Researcher: The target is (S)-2-haloacid dehalogenase 4A from Actinomycetes, an enzyme that strips halogens from small organic acids; the chain shown may be only one of its domains.
Target sequence: MLCVFDINETLLDLAPLDDVFGSAEARRAWFAQVIHTALTITATGGYRDFAAIAGAAADEDVRPKVGPVLRGLPAHPDVPGGLTRLREAGFTLVALGNSPLATIEAQMSNSGLRDHFTAVFSAEQAGALKPAAAPYRTVLGAYPGQDAIMIAAHGWDIAGAAAAGLRTAFVERPGQRQLPGGPTADFSAPDIEVLATKLIEAGTAR

Researcher: The binder is a nanobody, which reaches its target mainly through three loops, CDR1 to CDR3.
Starting binder sequence: QVQLQESGGGLVQPGGSLRLSCAASGTNIKYKVLGWYRQAPGKERELVASILNERIINYAESVEGRFTISRDNVKNTLYLQMNSLKPEDTAMYYCRDYASDSWGQGTQVTVSS

Researcher: Where does it sit, and how firm is that picture?

Modeller: The modelled site is mostly helical: target residues E124, Q125, A126, A134, R137, T138, G141 and A142. F121 lies on a strand, Y143 and P144 in a loop. Binder V33 reaches T138, G141 and A142, while L52 meets F121 and I56 meets A142 and Y143. The side chains of binder S50 and N58 hydrogen-bond to the target's backbone at G141 and A142. Structures and outcomes here are all computed, not measured, so real binding remains unknown. Each round is compared with the parent, the best design so far.

Researcher: Start in CDR1 with Y31->F. What does losing the hydroxyl do?

Modeller: The swap is predicted to be harmless, about level with the parent, which stays unchanged. Y31 lies against target Q125, and F31 does the same. Probably the aromatic ring supplies most of that contact, and the hydroxyl adds little.

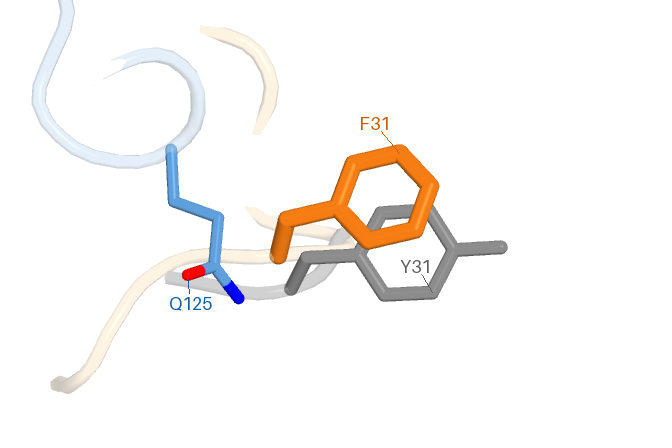
Binder Y31->F beside target Q125, with the old side chain gray, the new one orange and the target blue. Here and below, any dashes link polar atoms that lie close in one sampled model; some don't hold up in repeat predictions, and the text doesn't count them.

Researcher: Next, Y31->S + V33->P + I56->V, across CDR1 and CDR2?

Modeller: Together they are predicted to be very harmful, so the parent stands. Its Y31 touches Q125, V33 touches T138, G141 and A142, and I56 touches A142 and Y143; with the swaps, the model no longer settles on a reliable interface. All three new side chains are smaller or differently shaped, which may cost nonpolar contact, but the round cannot say which swap matters most.

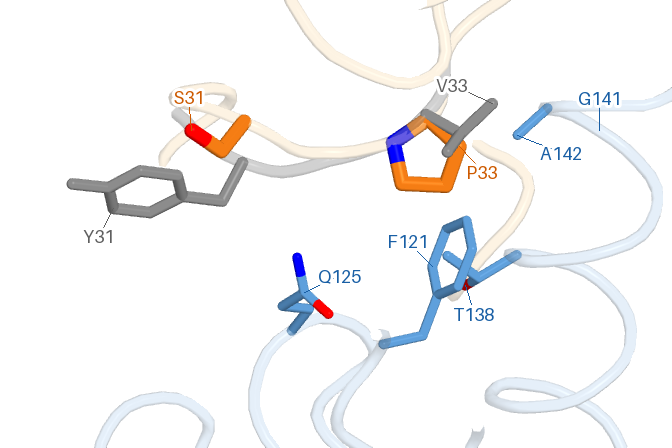
Binder Y31->S and V33->P, laid onto the earlier pose, near target Q125, T138, G141 and A142.

Researcher: Then V33 alone: V33->Y?

Modeller: The modelled interface deteriorates badly, and V33 stays. Valine sits against target T138, G141 and A142, whereas no dependable placement emerges for tyrosine. The likely reason is size: the ring is much bulkier than the side chain it replaces.

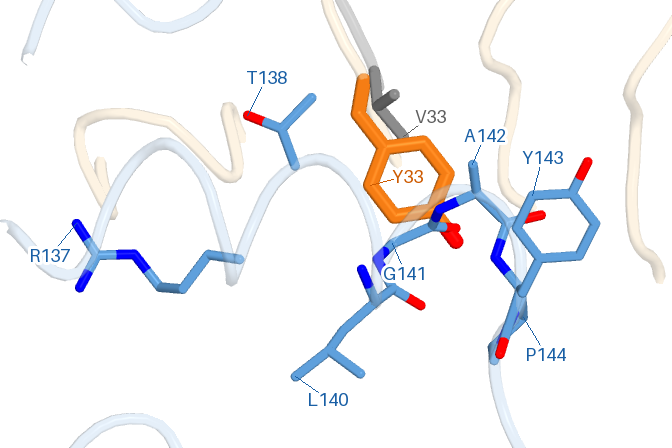
Binder V33->Y, laid onto the earlier pose, near target T138, G141 and A142.

Researcher: What about L52->G + N58->R in CDR2, with Y98->T in CDR3?

Modeller: This trio comes out far behind in the prediction and is dropped. In the parent, L52 covers target F121, N58 hydrogen-bonds to the backbone of A142 and touches P144, and Y98 rests on G141 while its own backbone hydrogen-bonds to R137. None of this is reliably retained. Glycine has no side chain to cover F121, a plausible part of the loss, though the three effects cannot be separated.

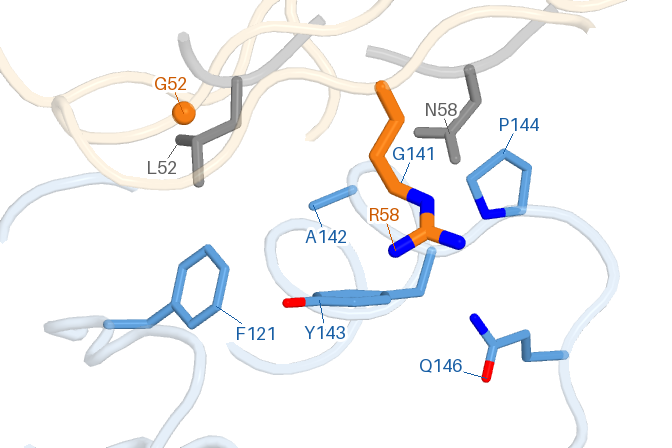
Binder L52->G and N58->R near target F121, A142 and P144.

Researcher: And K32->I + V33->M + N58->G?

Modeller: They are predicted to impair binding severely, and the parent is kept. K32 and N58 each use a side chain to hydrogen-bond to target backbone, at Q125 and A142 respectively. Isoleucine and glycine cannot make those side-chain bonds, which probably hurts. V33->M also alters the contact with T138, G141 and A142, so the blame remains shared.

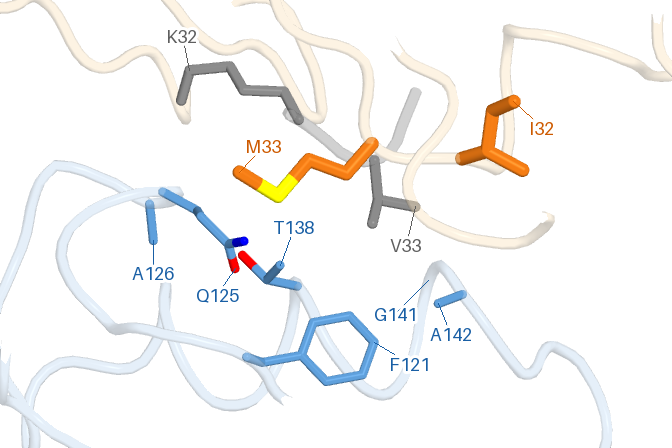
Binder K32->I and V33->M near target Q125, A126, T138, G141 and A142.

Researcher: Back to CDR3, with a single swap: Y98->F?

Modeller: It is predicted to be helpful, and F98 enters the parent. The listed contacts do not change: the residue still rests on target G141, and its backbone still hydrogen-bonds to R137. One possible reason is that phenylalanine keeps the ring without burying a polar hydroxyl, but the contacts alone do not show the gain.

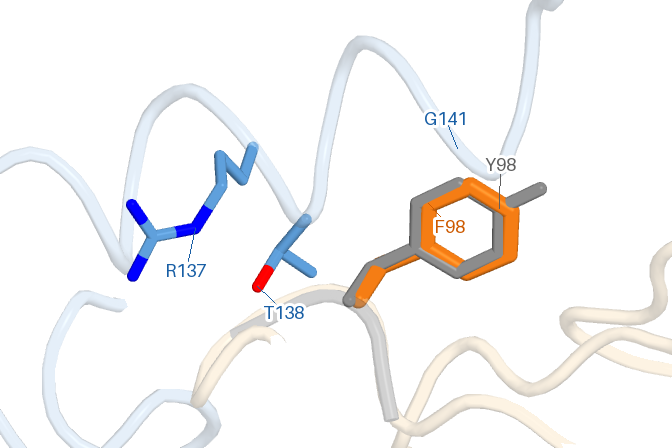
Binder Y98->F near target R137, T138 and G141.

Researcher: With F98 in place, how does N28->S + Y31->M + I56->L do?

Modeller: The modelled interface improves, and all three swaps are carried forward. M31 now touches target E124 as well as Q125, though the backbone hydrogen bond from Y31 to Q125 goes, as does the one from the K32 side chain to the backbone of Q125. L56 keeps I56's contacts with A142 and Y143, and residue 28 has no steady contact either way. Broader nonpolar contact from M31 may outweigh the lost bonds, but no single swap can claim the gain.

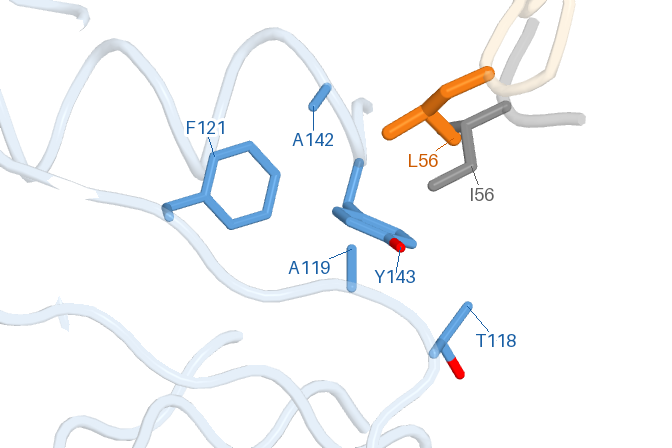
Binder I56->L near target A142 and Y143.

Researcher: Now K32->E + L56->F + D101->Y, one swap in each CDR?

Modeller: The set is predicted to be strongly harmful, leaving the parent as it was. There, K32 only grazes target Q125 and A126, L56 lies on A142 and Y143, and D101 lies against R137. The variant has no trustworthy interface. Tyrosine gives up the negative charge facing positive R137, a likely cost, but the other two swaps may matter as much.

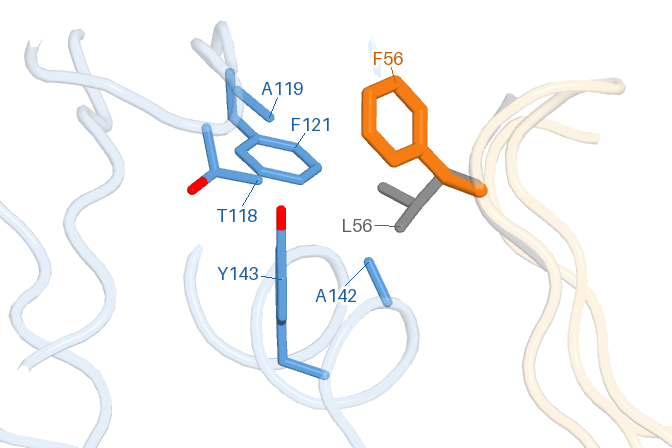
Binder L56->F, laid onto the earlier pose, near target A142 and Y143.

Researcher: Does an aromatic ring suit the spot facing F121, as L52->F?

Modeller: No, it comes out behind in the prediction, plainly though not drastically, and L52 remains. Both side chains touch target F121, so the contact list does not explain the drop. Phenylalanine's larger, flatter shape may simply fit less well.

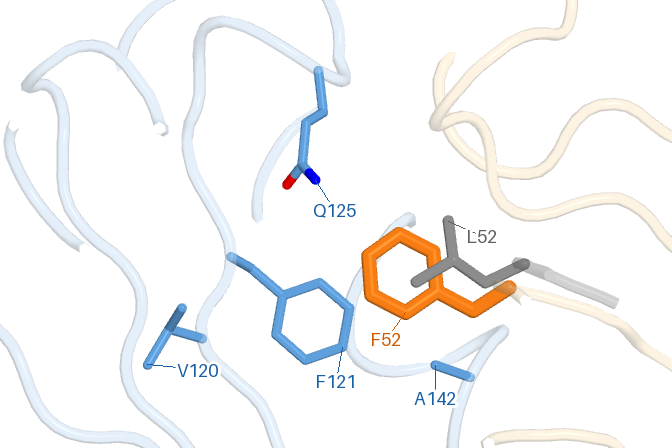
Binder L52->F near target F121.

Researcher: Position 33 again, this time small and polar: V33->S?

Modeller: Binding is predicted to be much weaker, and valine stays. V33 offers a nonpolar surface to target T138, G141 and A142; serine is smaller and polar, so it probably gives that up. The model finds no reliable arrangement for it.

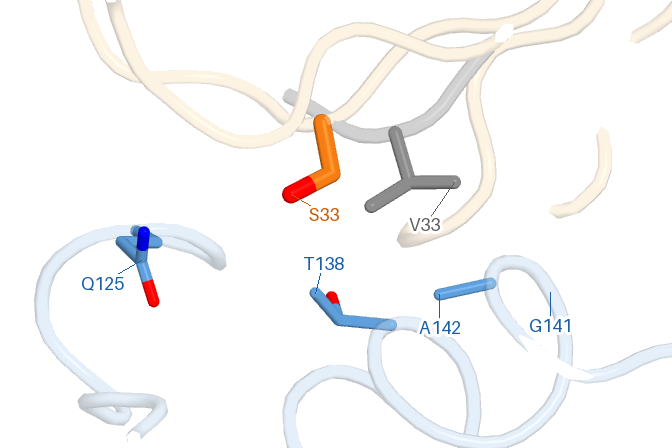
Binder V33->S near target T138, G141 and A142.

Researcher: How about M31->R + K32->T + F98->Y?

Modeller: The combination falls far behind the parent in the prediction and is discarded. M31's contacts with target E124 and Q125, K32's slight touch on Q125 and A126, and F98's place on G141 are no longer dependable. Arginine could in principle attract negative E124, yet any such benefit does not rescue the set. F98->Y also undoes an earlier helpful swap, though its share here is unknown.

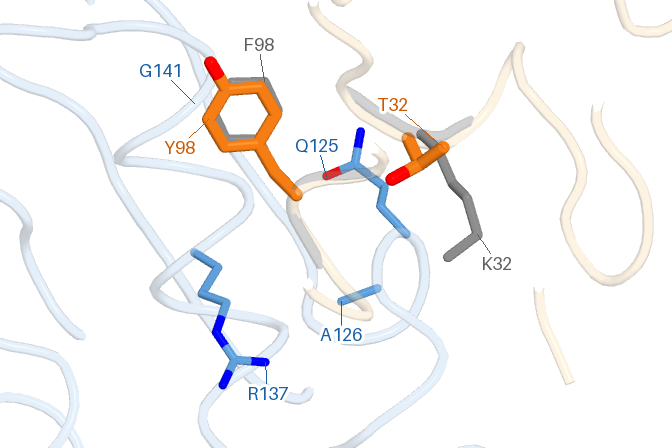
Binder K32->T and F98->Y near target Q125, A126, R137 and G141.

Researcher: And M31->Y + E54->A + R55->E?

Modeller: These are predicted to be harmful, by a clear margin, so M31, E54 and R55 all stay. Tyrosine keeps the contact with target Q125 but loses the one with E124, which may explain part of the drop. Residues 54 and 55 have no steady target contact before or after, yet their charges change, so they cannot be ruled out.

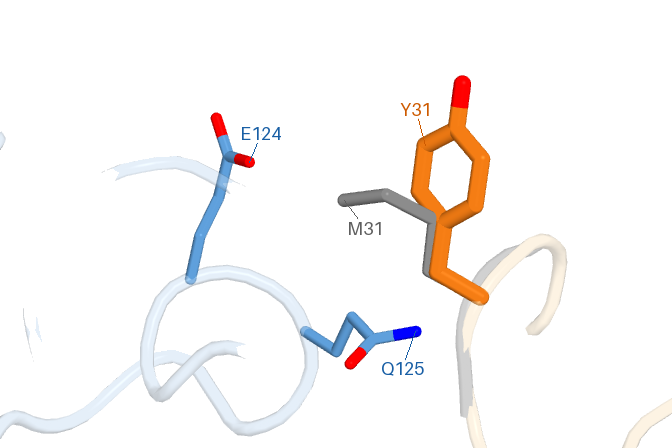
Binder M31->Y near target E124 and Q125.

Researcher: V33->T + L56->W + F98->Y?

Modeller: Predicted binding suffers heavily, and the parent holds. V33 and L56 supply nonpolar contact to target T138, G141, A142 and Y143, and F98 adds its contact with G141. Threonine is close to valine in size but polar, and tryptophan is far larger than leucine; either could upset the fit. The round does not separate them.

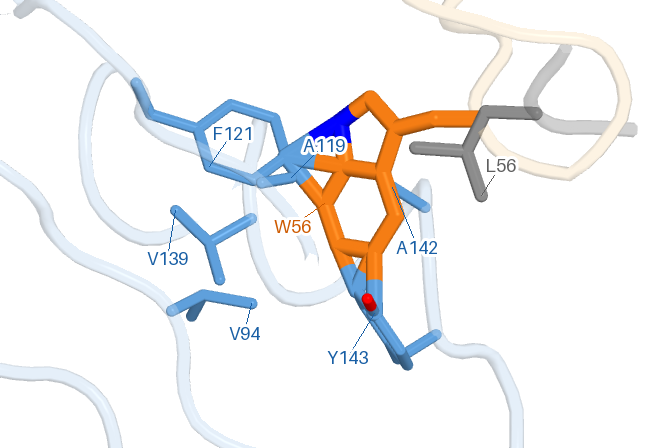
Binder L56->W near target A142 and Y143.

Researcher: Perhaps a flexible nonpolar chain works there: L56->M?

Modeller: It is predicted to be very harmful, even as a lone swap, and L56 is kept. Methionine still touches target Y143 but trades A142 for A119. Losing the A142 contact may matter, though so modest a shift hardly accounts for so large a drop.

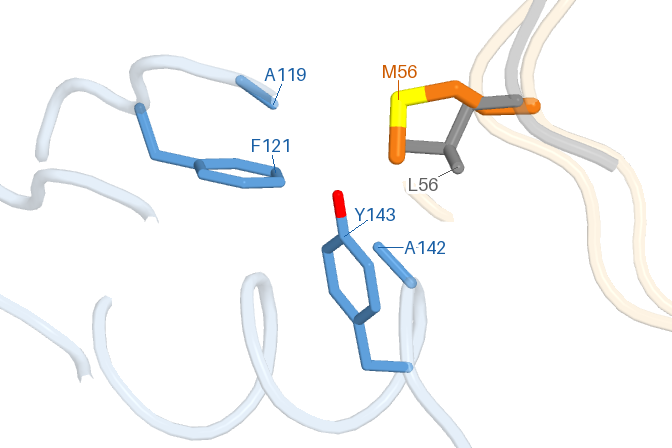
Binder L56->M near target A119, A142 and Y143.

Researcher: Last, K30->R in CDR1?

Modeller: It makes almost no difference in the prediction, and K30 stays. Neither side chain has a steady target contact, and both are positively charged, which fits the neutral result.

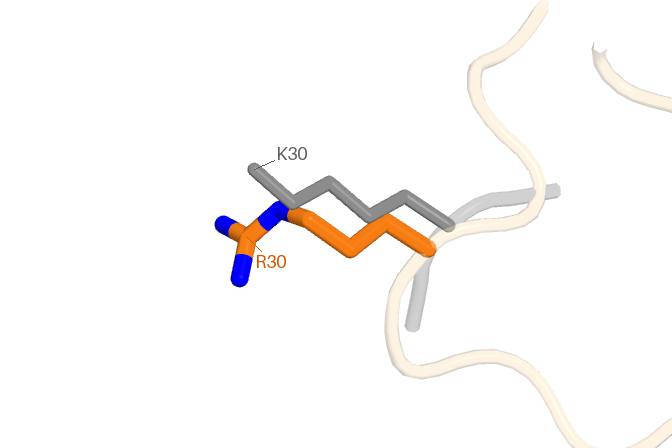
Binder K30->R, with no target residue close enough to be drawn.

Researcher: Which design stands at the end?

Modeller: The parent carrying N28->S, Y31->M, I56->L and Y98->F. It is predicted to be far better than the start, with a confidently modelled interface.
Final binder sequence: QVQLQESGGGLVQPGGSLRLSCAASGTSIKMKVLGWYRQAPGKERELVASILNERLINYAESVEGRFTISRDNVKNTLYLQMNSLKPEDTAMYYCRDFASDSWGQGTQVTVSS

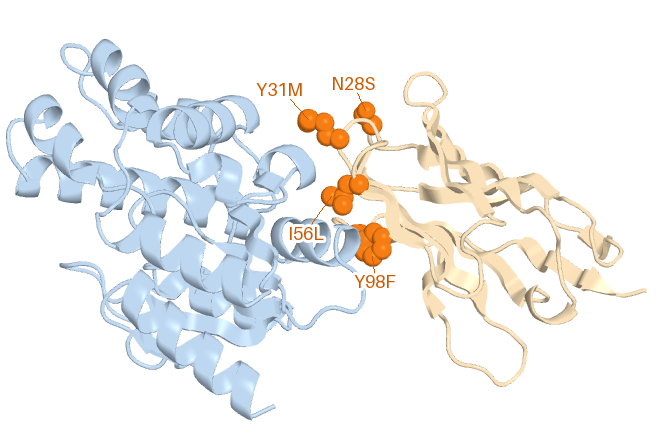
The whole final complex, target pale blue and binder pale orange, with orange spheres marking the side chains that differ from the start.

Researcher: So what does this target want from a binder?

Modeller: The predictions favor a compact, nonpolar patch against the helices and F121. Position 33 is the strictest: valine is kept, while tyrosine and serine each fail alone, and proline, methionine and threonine fail in company. Position 52 favors leucine over phenylalanine. At 56, leucine came in with a helpful set, and methionine alone is a poor substitute; phenylalanine and tryptophan also sit in failed sets.

Position 98 favors phenylalanine, a ring without the hydroxyl, against G141. Position 31 tolerates tyrosine or phenylalanine in the starting design, while methionine, reaching E124 and Q125, belongs to the better final set.

For polar contacts, keep S50 and N58, whose side chains bond to target backbone, and D101, which faces R137. S50 is never varied, and N58 and D101 change only alongside other swaps, so that advice is tentative. So is keeping K32, whose replacements all appear in failed sets. Above all, avoid extra bulk or polarity at 33, and do not assume that a similar nonpolar side chain will do at 56.